# Mutating a minibinder against an E. coli SDR family oxidoreductase

The target is an SDR family oxidoreductase from Escherichia coli: AHDVPLGCAPDEYDDLISGTCSHLPKLNKVLDFGRADWDPMIDVNLTAAFELSYEAAKIMIPQKSGKIINICSLFSYLGGQWSPAYSATKHALAGFTKAYCDELGQYNIQVNGIAPGYYATDITLATRSNPETNQRVLDHIPANRWGDTQDLMGAAVFLASPASNYVNGHLLVVDGGYLVR

The starting minibinder has 69 residues: MTVIFVLGEEDSEEAARRIARAARRRTGPAAVLVYLRLPSGRYAVYMLSVDPEIARAFAEATGGEVDDD

Structure prediction before any mutation:
Amino acid sequence: AHDVPLGCAPDEYDDLISGTCSHLPKLNKVLDFGRADWDPMIDVNLTAAFELSYEAAKIMIPQKSGKIINICSLFSYLGGQWSPAYSATKHALAGFTKAYCDELGQYNIQVNGIAPGYYATDITLATRSNPETNQRVLDHIPANRWGDTQDLMGAAVFLASPASNYVNGHLLVVDGGYLVR
Amino acid sequence: MTVIFVLGEEDSEEAARRIARAARRRTGPAAVLVYLRLPSGRYAVYMLSVDPEIARAFAEATGGEVDDD
């Protein structure tokens, strides 16, 4: 397709490398967060995930096996200012995970999610490089460090393997303890 | 959007590519498919993500292959 979502287009990636965009998800105050910010977020984070899961279910049901793992967020649990569409999609994915679990469990299909906390990525670099904002984030994390990709891989492997065959409808939080503090 | 799904071995690659195409109708070419075959050979694991940093990290950590087209 020639049309791409605005937030993830390759051209916008180059702009992010040039250093002017400091946020994902899209951040705007309430009265500035309109449908132009809302609709693409719903489309990419929620509807696309549903379509993928629907197509996967068509394959998994006849074979009586399969696993779906949705990547959710701390914002499946929290509100968060200036990004209501992101929070809405991540809460919706949590509900969707449960609904698909409830329907598909009878076919030996597990549907779960992972809820990552705050991770050291390009998007968080500005926050991590500023001593005050970095410390504010770390003060909320019992593990006293940002997460990295290895921290998520164990959860992904566990949920993708037979070891989790009786885990279903669950969001596995991988956040260094953020949500308990 | 990032989703991981596990399919059986038979015809799973073609099915995964069909699923990726369906998702790309909404995301455009930003959605990248990463796949790896489990040691048992019975299952394949796929990640579809619009976040290239996460996709590459997953591929590097697992030995999976990135399918850019």

The binder's first strand pairs with a target strand through backbone hydrogen bonds to K67, I69 and I71. Its first helix lies against target L52, E55, A56 and I59, and its second against target T149 and M153. All structures and binding effects here come from computer prediction, not laboratory measurement.

## Round 1: M1H, I4H and E53S

Binder M1 touches target V44, N45 and A49, I4 rests on target I69, and E53 meets target T121 and D122. The triple change hurts predicted binding, so the start remains the running best.

The variant has no reliable placement. Losing two hydrophobic side chains may be responsible, but the mutations cannot be judged separately.

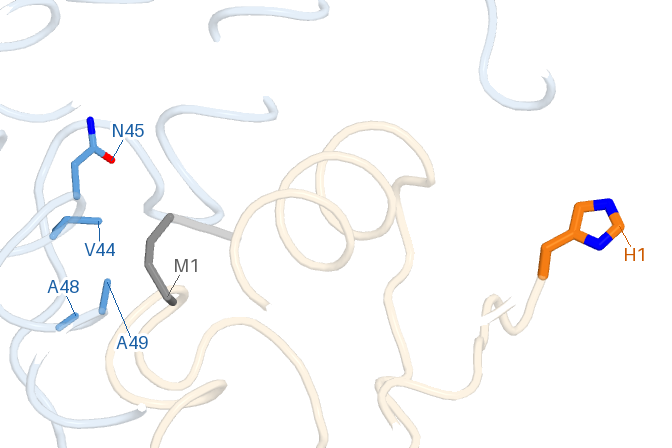
M1H overlaid on the earlier pose, with the old side chain gray, the new one orange, and target V44, N45, A48 and A49 blue. Here and below, any dashes link polar atoms that lie close in one sampled model; the text follows the consensus of the predictions, so the two can differ.

## Round 2: I19L, Y35R and G64A

In the binder's first helix, I19 contacts target L52, E55, A56 and I59, while binder Y35 and G64 make no lasting contact. In simulations of the complex, this variant is predicted to bind more favorably than the running best, and all three mutations carry forward.

The binder shifts, leaving L19 just grazing target I59. Binder F5 gains target S53, L7 hydrogen-bonds through backbone to target Q63, and R26 moves a salt bridge from target E51 to E55. This new seating may explain the gain.

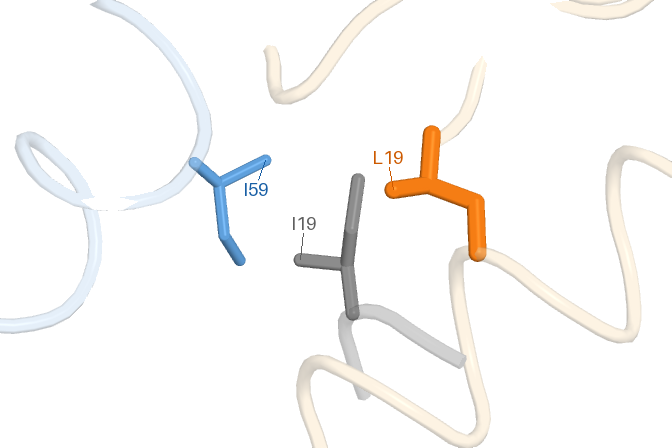
I19L beside target I59, with the old binder overlaid on the new pose.

## Round 3: S49Q

S49, on the binder's third strand, only brushes target L52. If we introduce S49Q, we see looser predicted binding, so serine stays.

The longer glutamine settles against L52, and binder M1 reaches target I71. Placing a polar amide against a leucine may cost more than the added contact returns.

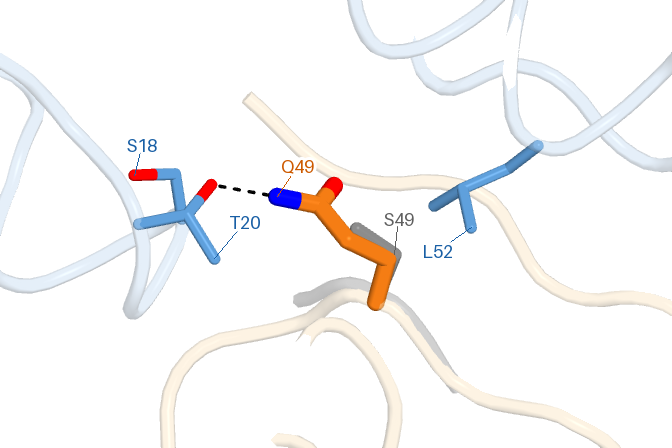
S49Q with target S18, T20 and L52.

## Round 4: I4T and L7N

On the binder's pairing strand, I4 lies against target I69, and L7 has a backbone hydrogen bond to target Q63. The change greatly hurts predicted binding and is dropped.

No dependable arrangement emerges. Both replacements are polar, which suggests that this strand needs hydrophobic side chains as well as backbone pairing.

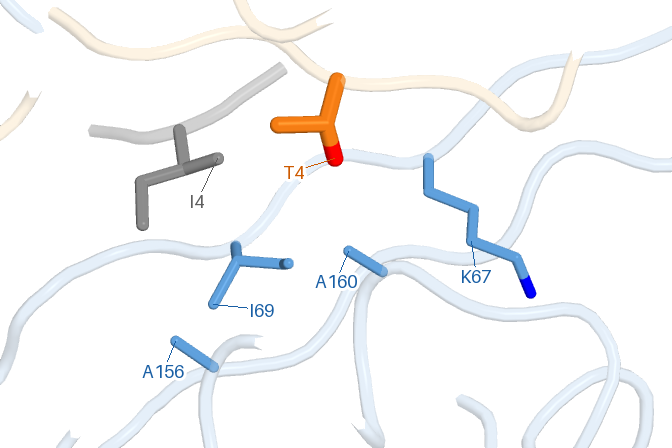
I4T overlaid on the earlier pose, with target K67, I69, A156 and A160.

## Round 5: I4V

Binder I4 meets target I69 through both backbone and side chain, and valine shortens it by one carbon. In simulations, the I4V variant is predicted to bind far less favorably than the running best, so isoleucine stays.

The binder's position becomes uncertain. Valine is also hydrophobic and suits strands, so the loss may reflect how fully isoleucine fills the space.

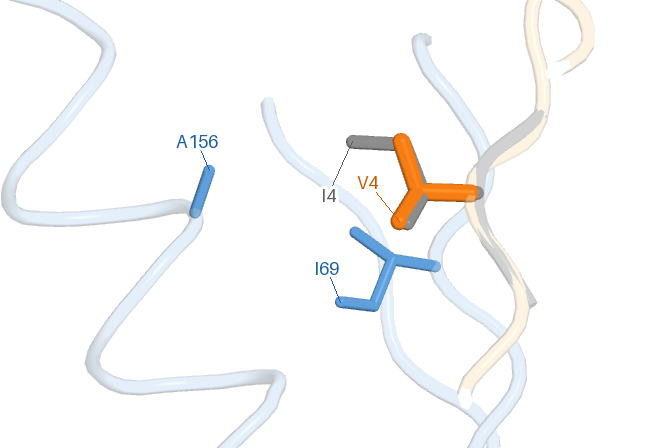
I4V with target I69 and A156.

## Round 6: V34M

V34, on the binder's second strand, has no persistent contact with the target. If we introduce V34M, we see much tighter predicted binding, and this becomes the running best.

M34 makes no lasting contact either, so the contacts do not explain the gain. Better packing within the binder is one possibility.

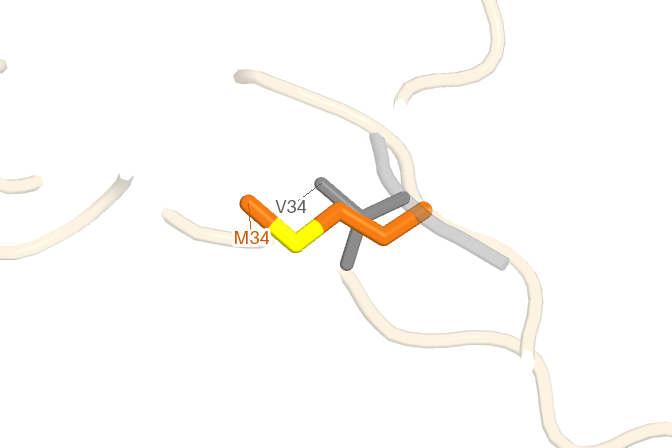
V34M, with no target residue near enough to draw.

## Round 7: F5Y

Binder F5 nestles among target L52, S53, A56 and I68. The F5Y change is roughly neutral for predicted binding, and the running best keeps phenylalanine.

Tyrosine preserves that packing and adds hydrogen bonding to target S53. The new bonding probably just repays the cost of taking its hydroxyl out of water.

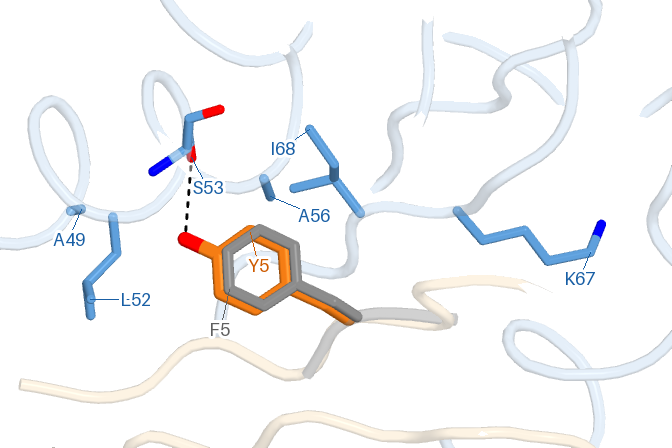
F5Y with target L52, S53, A56 and I68.

## Round 8: V6I, E53T and A57F

Binder V6 contacts target K67 and A160. In the second helix, E53 grazes target T149 and A57 rests on target M153. From simulations, this variant is expected to bind far less favorably than the running best and is discarded.

I6 adds target I69, but T53 loses contact, F57 meets T149 instead of M153, and binder F58 leaves target A156. The bulky ring at 57 may unseat the helix, although its effect is not isolated.

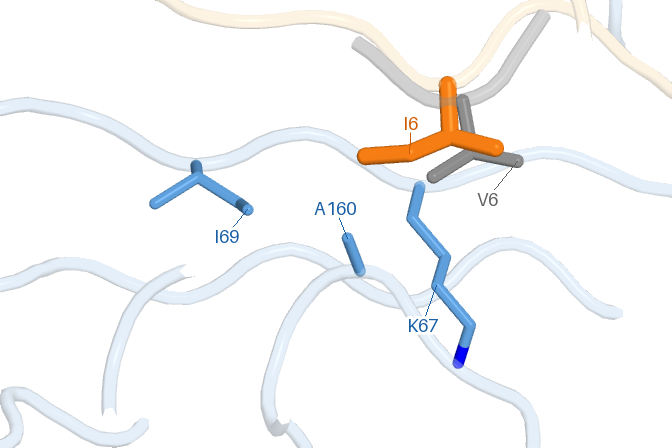
V6I with target K67, I69 and A160.

## Round 9: L7R, S49A and F58M

Binder L7 bonds to target Q63, S49 brushes target L52, and F58 covers target A156 and A160. If we introduce these mutations, we see much looser predicted binding, and none is kept.

The complex cannot be modelled with confidence. A charge at position 7, or loss of the ring at 58, could disrupt hydrophobic packing.

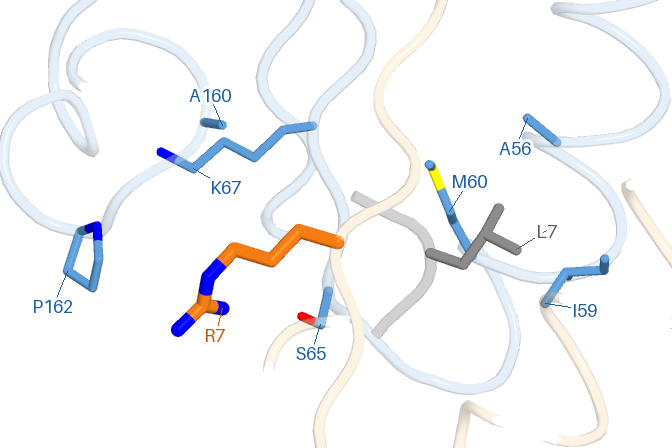
L7R with target A56, I59, M60 and K67.

## Round 10: F5N and F58Y

Binder F5 sits against target L52, S53, A56 and I68, and F58 against target A156 and A160. The double change badly hurts predicted binding, so both phenylalanines stay.

No trustworthy pose is found. Since position 5 tolerates tyrosine, losing its ring is a plausible cause, though a hydroxyl at 58 may also suit the target alanines poorly.

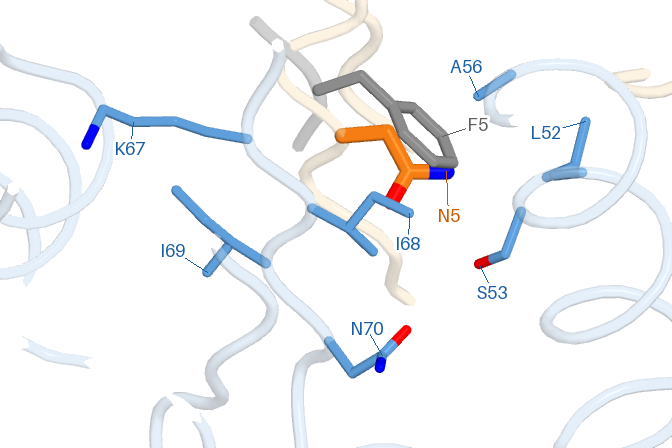
F5N with target L52, S53, A56 and I68.

## Round 11: A23M and V66I

A23, in the binder's first helix, scarcely reaches target I59, and binder V66 lies in a loop without stable target contact. In simulations, this variant is predicted to bind more favorably than the running best and replaces it.

M23 lies against target E55 and I59, while I66 stays off the interface. Binder L19 now rests on I59, and T2 on target N45. Methionine's longer reach probably fills a gap, though I66 may contribute indirectly.

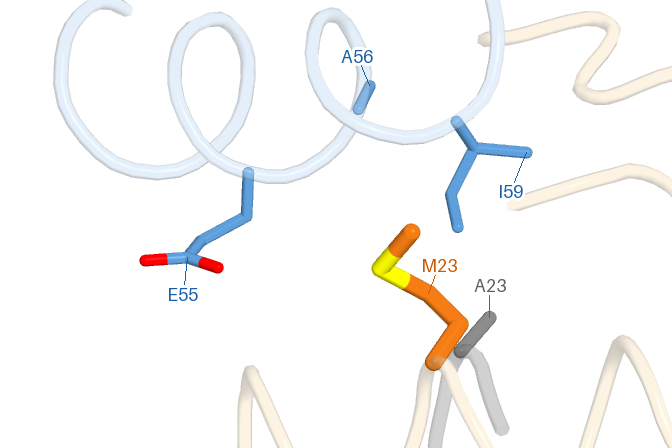
A23M with target E55, A56 and I59.

## Round 12: I4V, D51S and I54Y

Binder I4 pairs with target I69. Binder D51 and I54 skim target H2, and I54 also brushes target T149, L152 and M153. If we introduce these mutations, we see looser predicted binding, so the running best stands.

V4 keeps its I69 contacts this time, and Y54 leans on L152 and M153, but binder T2 and L7 lose target N45 and A56, respectively. The result fits a preference for isoleucine at 4 without isolating it.

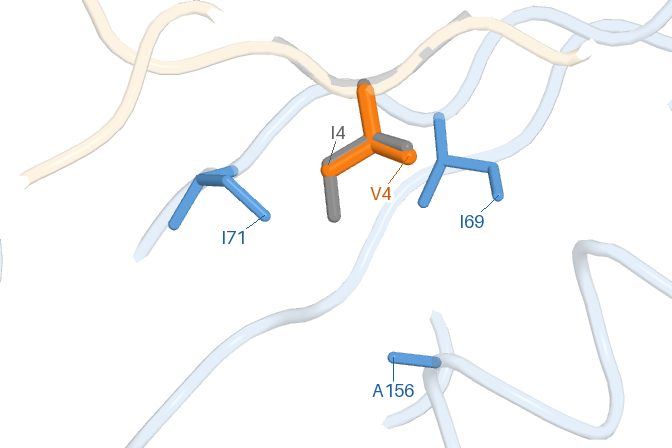
I4V with target I69, I71 and A156.

## Round 13: V6I, M23A and V50Q

Binder V6 touches target K67 and A160, M23 spans target E55 and I59, and V50 grazes target I71. The change strongly hurts predicted binding and is set aside.

I6 again adds target I69, but A23 hardly reaches I59, binder L19 loses its packing there, and Q50 has no lasting contact. Reopening the gap at 23 is a likely cost, and I6 may crowd the strand.

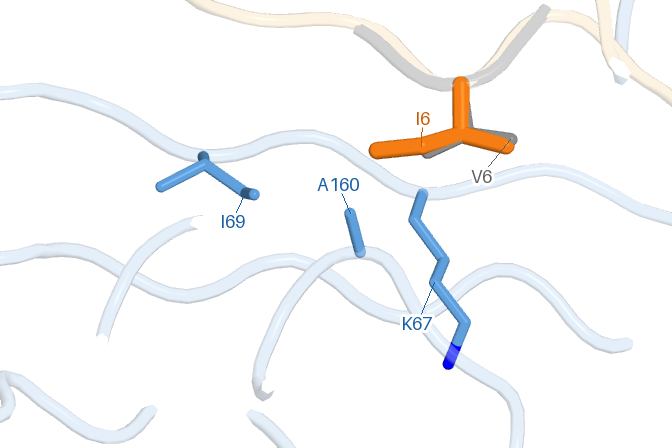
V6I beside target K67, I69 and A160.

## Round 14: M23K, V50A and E60Y

Binder M23 contacts target E55 and I59, while V50 and E60 lightly touch target I71 and Q150, respectively. From simulations, this variant is expected to bind far less favorably than the running best, which stays.

Its placement is unresolved. Lysine could in principle pair with E55, but its charge may sit poorly beside I59, and the other mutations may share the blame.

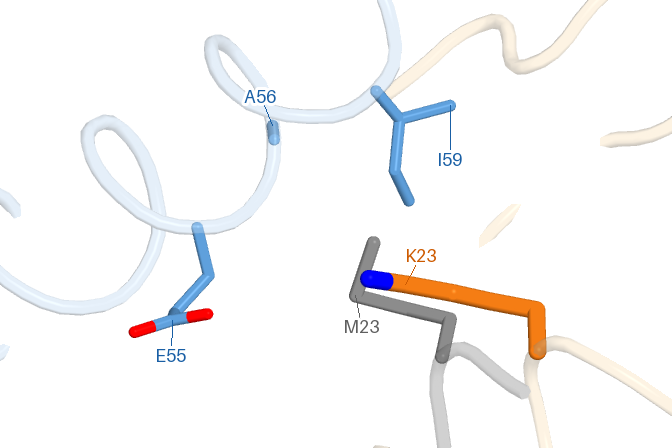
M23K with target E55, A56 and I59.

## Round 15: R26M and E53R

Binder R26 forms a salt bridge with target E55, close to the like charge of target K58, and binder E53 hydrogen-bonds to target T149. If we introduce both mutations, we see much looser predicted binding, and neither is kept.

M26 touches target E55 and I59 but cannot form a salt bridge, while R53 leaves T149 and merely grazes target D122. Extra nonpolar contact apparently fails to replace the polar links.

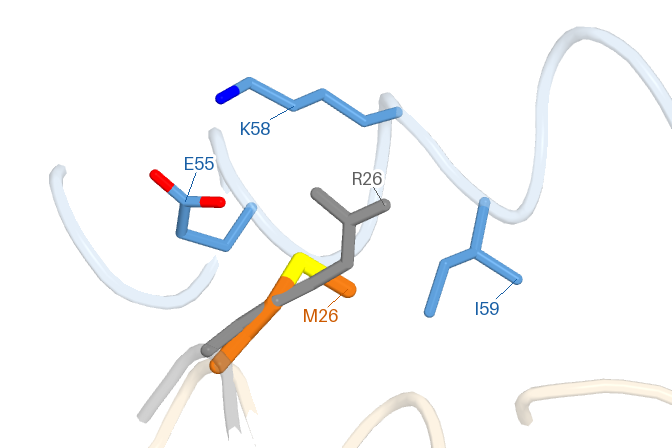
R26M with target E55, K58 and I59.

## Round 16: L7F and R26A

Binder L7 rests on target A56 and bonds to target Q63, while R26 pairs with target E55. The change severely hurts predicted binding and is dropped.

The binder finds no convincing position. Alanine cannot make the salt bridge, and phenylalanine may be too bulky at 7; either could account for the loss.

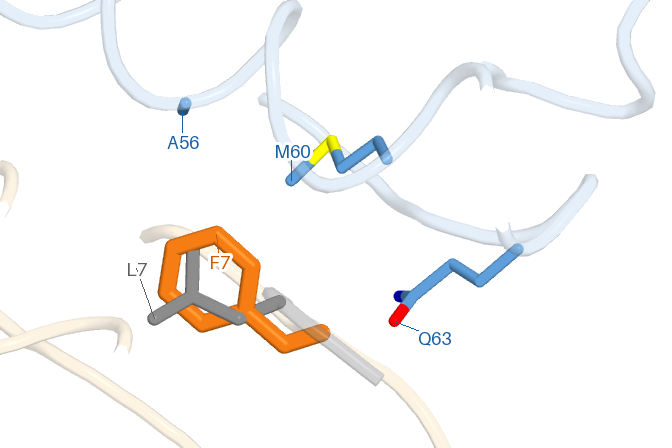
L7F with target A56, M60 and Q63.

## The resulting design

The overall best comes from round 11 and carries I19L, A23M, V34M, Y35R, G64A and V66I. It has a confidently modelled interface and is predicted to bind far better than the start.

Its sequence is: MTVIFVLGEEDSEEAARRLARAMRRRTGPAAVLMRLRLPSGRYAVYMLSVDPEIARAFAEATGAEIDDD

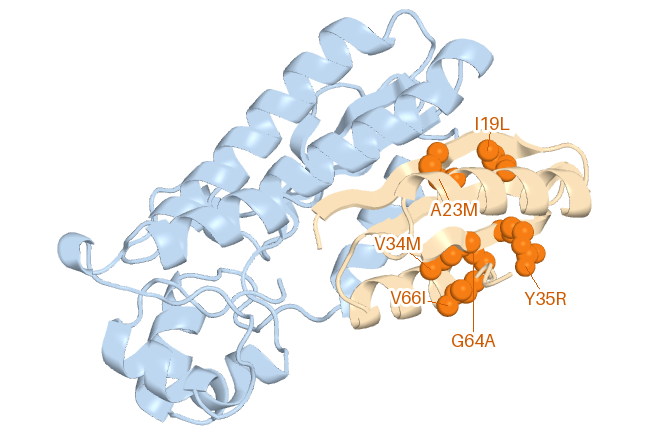
The final complex, with the target pale blue, the binder pale orange, and side chains changed from the start as orange spheres.

## What this target wants from a binder

The predictions favor a strand whose positions 2, 4 and 6 pair with the backbone of target I71, I69 and K67. Along it, they favor isoleucine at 4, phenylalanine or tyrosine at 5, valine at 6 and leucine at 7.

In the first helix, the favored design places methionine at 23 against target E55 and I59, with arginine at 26 bridging to E55. In the second, glutamate at 53 hydrogen-bonds to target T149, alanines at 57 and 61 meet target M153, and phenylalanine at 58 covers target A156 and A160. Methionine at binder position 34 is strongly favored despite lacking steady contact.

The predictions argue against shortening binder I4 or placing glutamine at 49. Less directly, because the evidence comes from combined mutations, they disfavor replacing the strand's hydrophobic residues with small polar or charged ones, adding bulk at 6, 7 or 57, and giving up binder M23, R26, E53 or F58.